Interviewer: The target is transcription elongation factor GreAB from Planctomycetota.

Target sequence: MKRIVVTDRSRLGKLLVGPDARAQASTRLLAMLEASLESALEVDPAAVPGGLVTMNSRVRLVDLESGEEMACSVVYPEDAEFVADGVSIFEPLGMGLIGHHEGDIVDWQSPSGRRRMQIAEVLYQPEQEGAFHQ

Starting minibinder: MSERERVLYEYLAESDPDGGLSLEDQLRLQVIYNKLARRHPEKSAEEILDDVEDELEEVLEEIREEQRRRRRRR

Designer: Every structure and every effect on binding discussed here comes from computation, not from experiment.

Interviewer: What happens when the binder takes E5D and R38L?

Designer: The pair is predicted to be neutral and is not kept. In helix 1, E5 has no steady contact, and D5 only grazes target Q109. In helix 2, R38 forms a salt bridge with target E91 and a hydrogen bond to the backbone of Q24. Leucine can do neither, but rests against Q24 and A25, which may compensate.

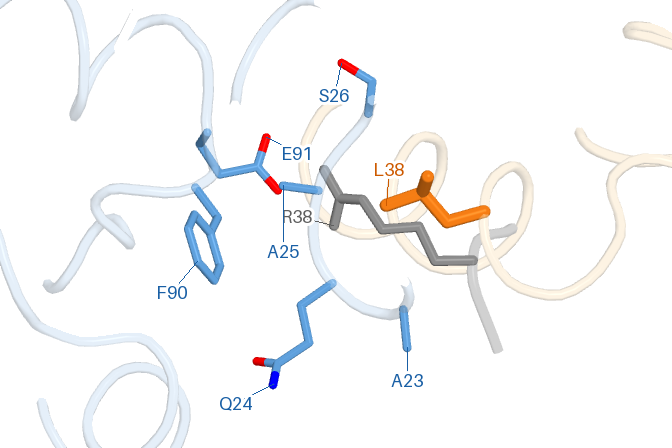
R38L near target Q24, A25 and E91, with the old side chain gray, the new one orange and target residues blue. The close-ups each come from a single predicted structure, whose polar contacts are dashed; some don't hold up in repeat predictions, and the text doesn't count them.

Interviewer: What about Q26N with R28L?

Designer: That ranks far lower, and the binder can no longer be placed reliably. Its Q26, in helix 2, lies against target P111 and hydrogen-bonds to S112, while R28 has no steady contact. The shorter asparagine may fall short of that bond, though either change could be responsible.

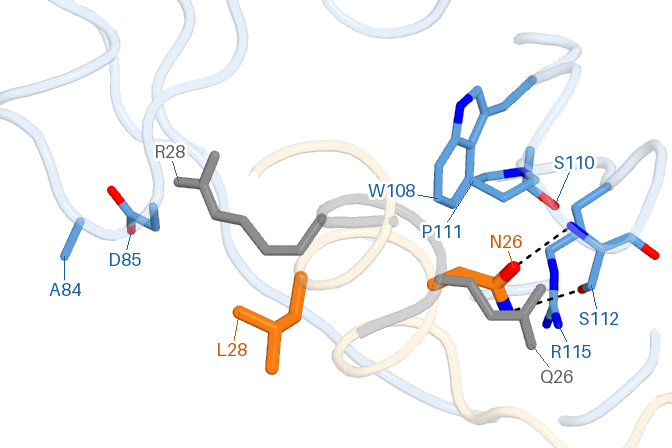
Q26N and R28L, with target residues including W108, P111 and S112.

Interviewer: And Q26M with L27N?

Designer: These are predicted to be strongly deleterious, leaving the binding arrangement uncertain. Methionine lacks glutamine's hydrogen-bonding amide, and asparagine puts a polar group where binder L27 meets the target's hydrophobic V87, L93 and W108. Both losses could matter.

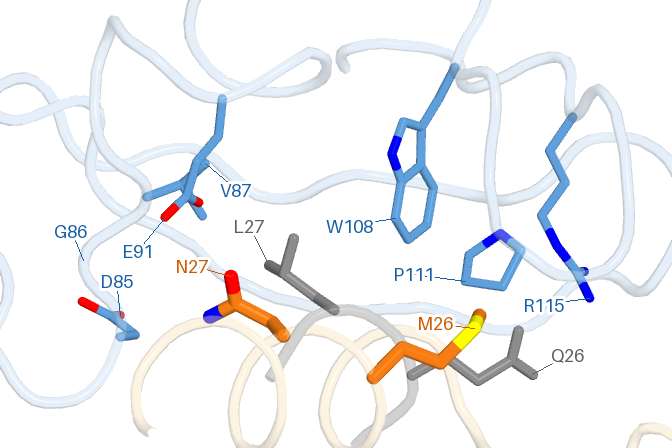
Q26M and L27N, with target V87, W108 and P111 among the residues drawn.

Interviewer: The next step combines Q30H and V31W.

Designer: It ranks far lower and yields no trustworthy complex. In helix 2, Q30 hydrogen-bonds to target W108 and the backbone of Q109 and touches P111, while V31 sits against target E91. Histidine may miss those bonds, or tryptophan may be too bulky.

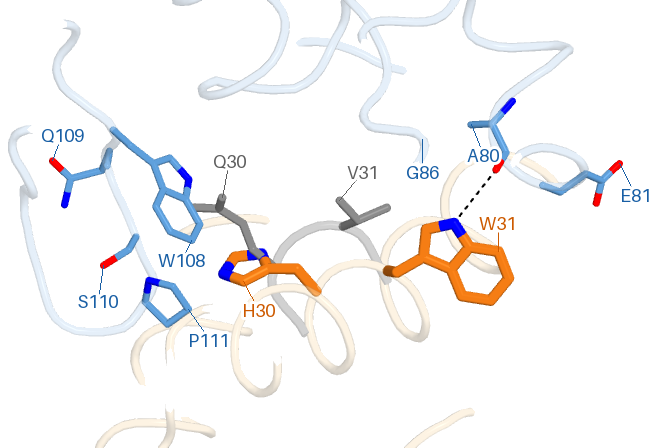
Q30H and V31W, with target residues including W108, Q109 and P111.

Interviewer: How does L23H do alone?

Designer: It ranks far lower, with no dependable placement. L23, early in helix 2, nestles among target D63, E68, W108, R115 and M117, and makes a backbone hydrogen bond to E68. Despite the surrounding charges, I infer that this site prefers a nonpolar side chain against the tryptophan, the methionine and the carbon stems of the charged residues.

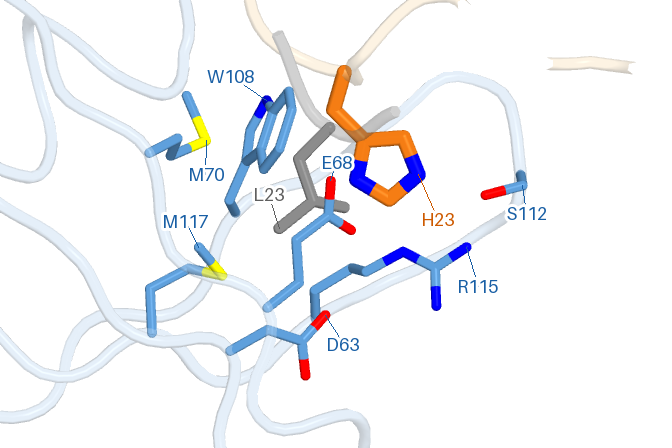
L23H amid target D63, E68, W108, R115 and M117.

Interviewer: And L27W?

Designer: The change is predicted to be deleterious, and the binder's position becomes unclear. Tryptophan is hydrophobic too, so that property alone seems insufficient. The space beside target V87, L93 and W108 probably suits leucine's size and shape better.

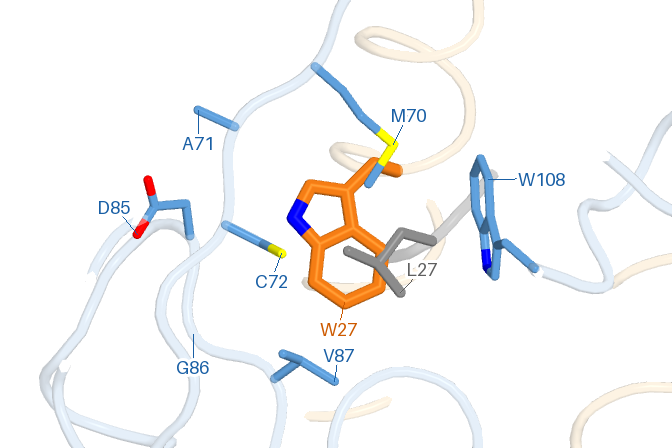
L27W near target M70, V87 and W108.

Interviewer: What does V31Y do?

Designer: It ranks far lower, again without a reliable complex. Where valine rests against target E91, a long, rigid aromatic side chain may not fit. That reading also agrees with the earlier pair containing V31W.

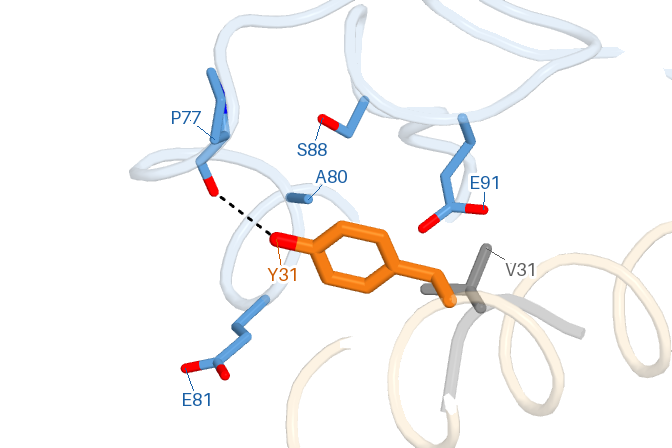
V31Y near target E81, S88 and E91.

Interviewer: How about L8Y?

Designer: It ranks lower, so the starting design remains the current lead. L8, in helix 1, leans on the nonpolar ring of target P111. Tyrosine's bulk or hydroxyl may disturb that fit, but the model is too uncertain to show how.

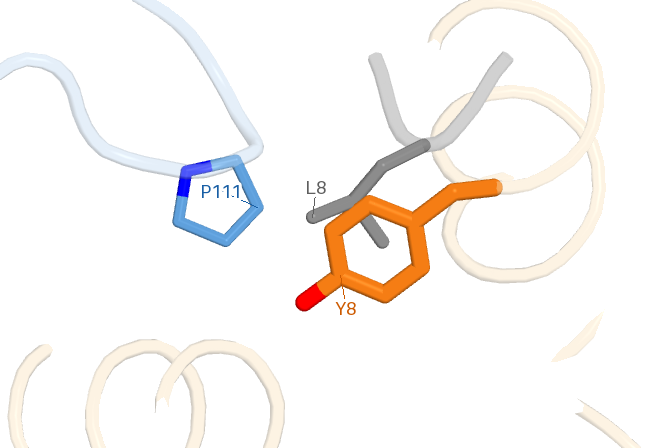
L8Y beside target P111.

Interviewer: What comes of V31L?

Designer: It is predicted to be strongly beneficial and becomes the current lead. Like valine, leucine contacts target E91. Elsewhere, binder E5 gains contact with target Q109, and binder L27 loses target L93. These shifts hardly explain so large a gain. Leucine favors a helix more than valine does, and may add reach without the bulk of an aromatic ring.

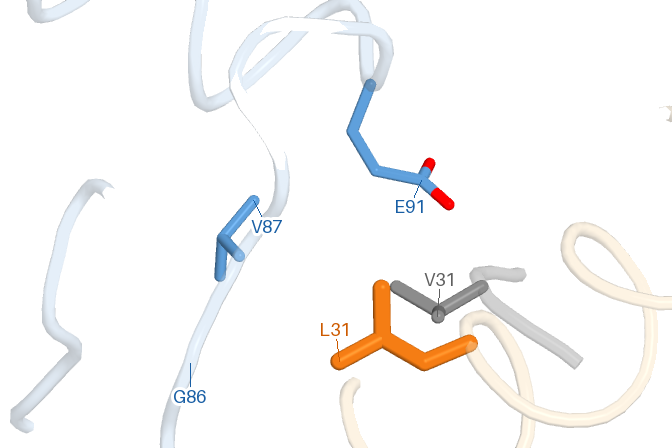
V31L beside target G86, V87 and E91.

Interviewer: Building on that, what about S22M with L27E?

Designer: The pair ranks far lower than the current lead and cannot be positioned with confidence. S22, in the loop before helix 2, only brushes target E68. I suspect the charge that replaces L27 against the target's hydrophobic V87 and W108, although the methionine may contribute.

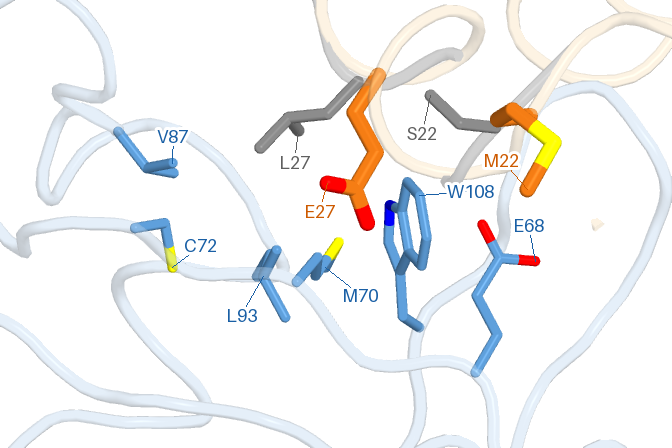
L27E and S22M laid onto the earlier design's pose, near target E68, V87 and W108.

Interviewer: And E5L?

Designer: It ranks lower. The glutamate touches target Q109, whereas leucine meets P111. Binder L8 and L12 both lose P111, and binder L23 loses target M117. The new contact seems to come at the expense of established ones, perhaps because the binder shifts.

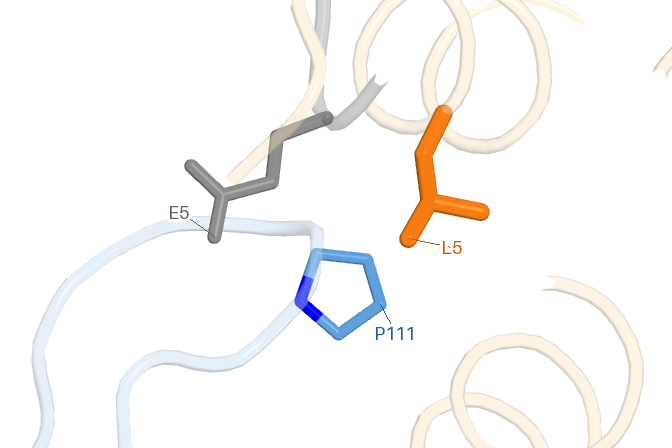
E5L near target P111, with the old binder laid onto the new pose.

Interviewer: What does M1T do?

Designer: It is predicted to be neutral and is not carried forward. Both residues merely skim target Q109 from the binder's tip, so there is probably little to gain or lose.

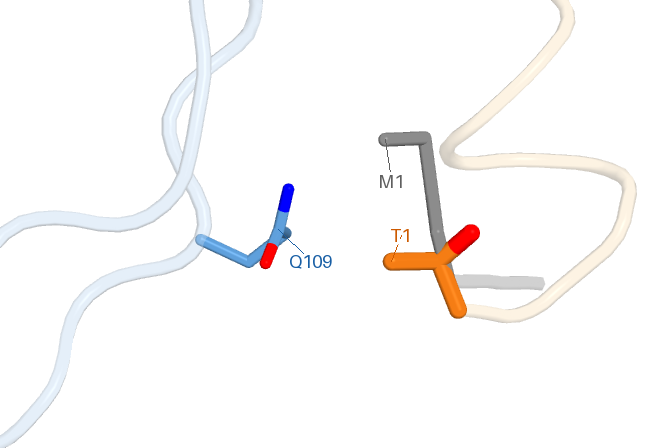
M1T near target Q109.

Interviewer: Next come L27Y and Q30N.

Designer: Together they rank far lower, with no credible placement. Tyrosine may crowd target V87 and W108, as tryptophan may have done. Asparagine may be too short for glutamine's bonds to target W108 and Q109. This step cannot separate the two effects.

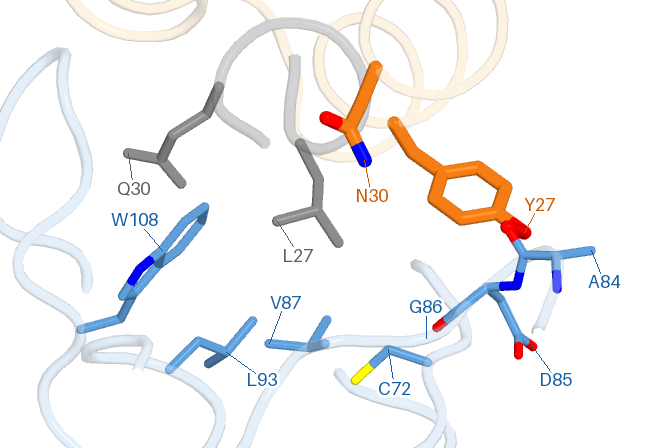
L27Y and Q30N, with target residues including V87, L93 and W108.

Interviewer: What about Q30Y by itself?

Designer: It ranks about level, and the current lead stays. Tyrosine gives up glutamine's contacts with target W108, Q109 and P111, and instead lies against E91 and hydrogen-bonds to it. Binder Y9 gains contact with target Q109 and S110, including a hydrogen bond to the Q109 backbone, but leaves S112. Binder E5 loses Q109, and L8 loses P111. The new interactions apparently offset the lost ones, so glutamine is not the only option here.

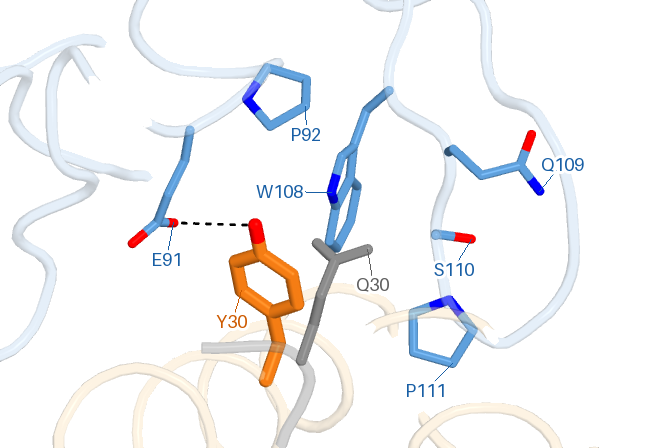
Q30Y with target E91, W108, Q109 and P111.

Interviewer: And Y9H with L12I?

Designer: The pair ranks higher and becomes the current lead, joining V31L. In helix 1, Y9 rests against target S112 and G113. Histidine keeps the S112 contact and adds a hydrogen bond to the backbone of P111. Isoleucine touches P111 as leucine does, and binder L31 gains target G86. The new bond is a plausible reason, but neither change can take the credit alone.

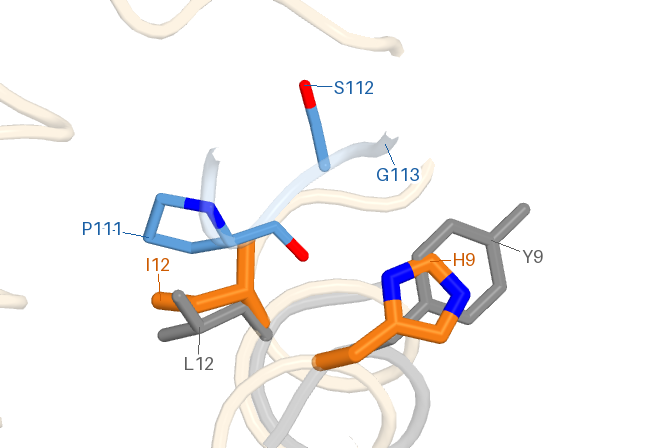
Y9H and L12I beside target P111, S112 and G113.

Interviewer: How does D54E fare?

Designer: It is predicted to be neutral and is left out. This helix 3 position keeps its charge and has no steady target contact with either residue.

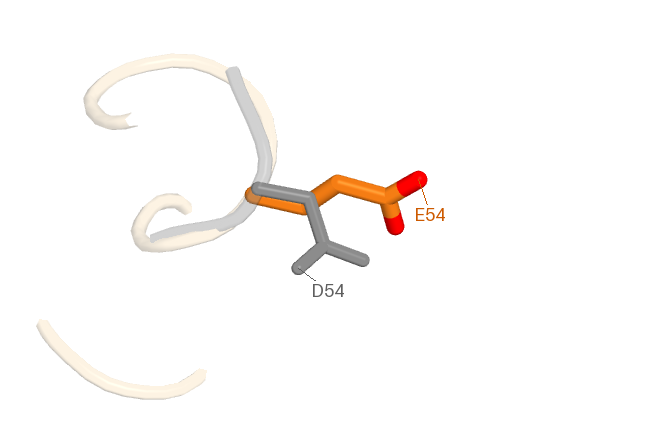
D54E, with no target residue close enough to be drawn.

Interviewer: What about A13N with V52A?

Designer: That ranks lower. In helix 1, A13 has no steady contact, and N13 only grazes target P111 and S112. Position 52, in helix 3, stays off the target. Binder I12 gains target S112 and L27 gains V87, but E5 loses Q109, L23 loses M117, and Q26 loses a hydrogen bond to S110. Binder E24 also approaches the like-charged target D85. Either change might disturb the helices enough to cause these shifts.

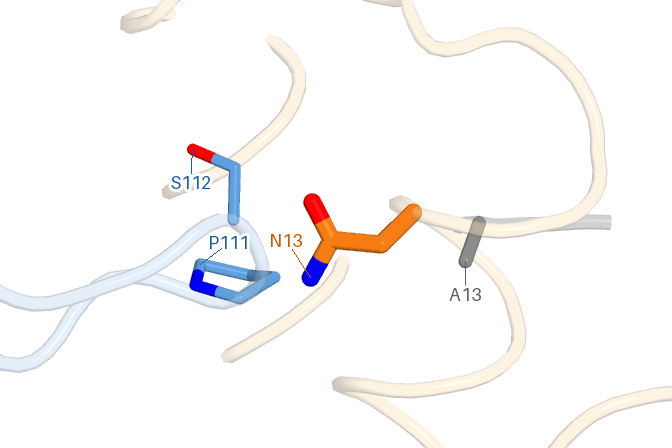
A13N near target P111 and S112.

Interviewer: Which design is best overall?

Designer: The one carrying Y9H, L12I and V31L. It ranks far higher than the start, and its interface is predicted with confidence.

Final sequence: MSERERVLHEYIAESDPDGGLSLEDQLRLQLIYNKLARRHPEKSAEEILDDVEDELEEVLEEIREEQRRRRRRR

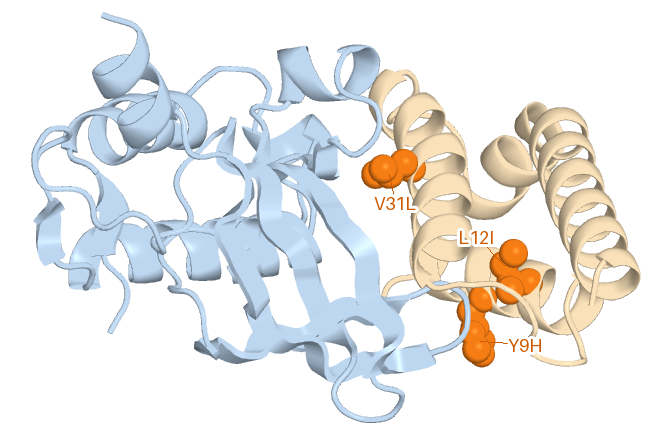
The whole final complex, with the target pale blue, the binder pale orange and the side chains that differ from the start as orange spheres.

Interviewer: What does this target want from a binder?

Designer: The predictions favor medium-sized aliphatic side chains along helix 2. In the final model, binder L23 sits among target D63, E68, M70, W108, R115 and M117. L27 meets M70 and W108, and L31 now lies along D85, G86 and V87.

Beside these, they favor hydrogen-bonding partners for the target's stretch from W108 to S112, supplied by binder Q26 and Q30, although tyrosine at 30 ranks similarly through other contacts. Helix 1 covers target P111 with the nonpolar L8 and I12, while H9 bonds to its backbone and the polar E5 touches Q109.

Further along, binder N34 and R38 engage target E91, and K35 and R39 meet E81. Polar and positive side chains suit these acids, though the R38 salt bridge appears replaceable.

The predictions argue against histidine at binder position 23, leucine at 5, and large aromatic rings at 8, 27 and 31. Polar or charged residues at 27 and replacements for Q26 also look unfavorable, but that evidence comes only from paired changes.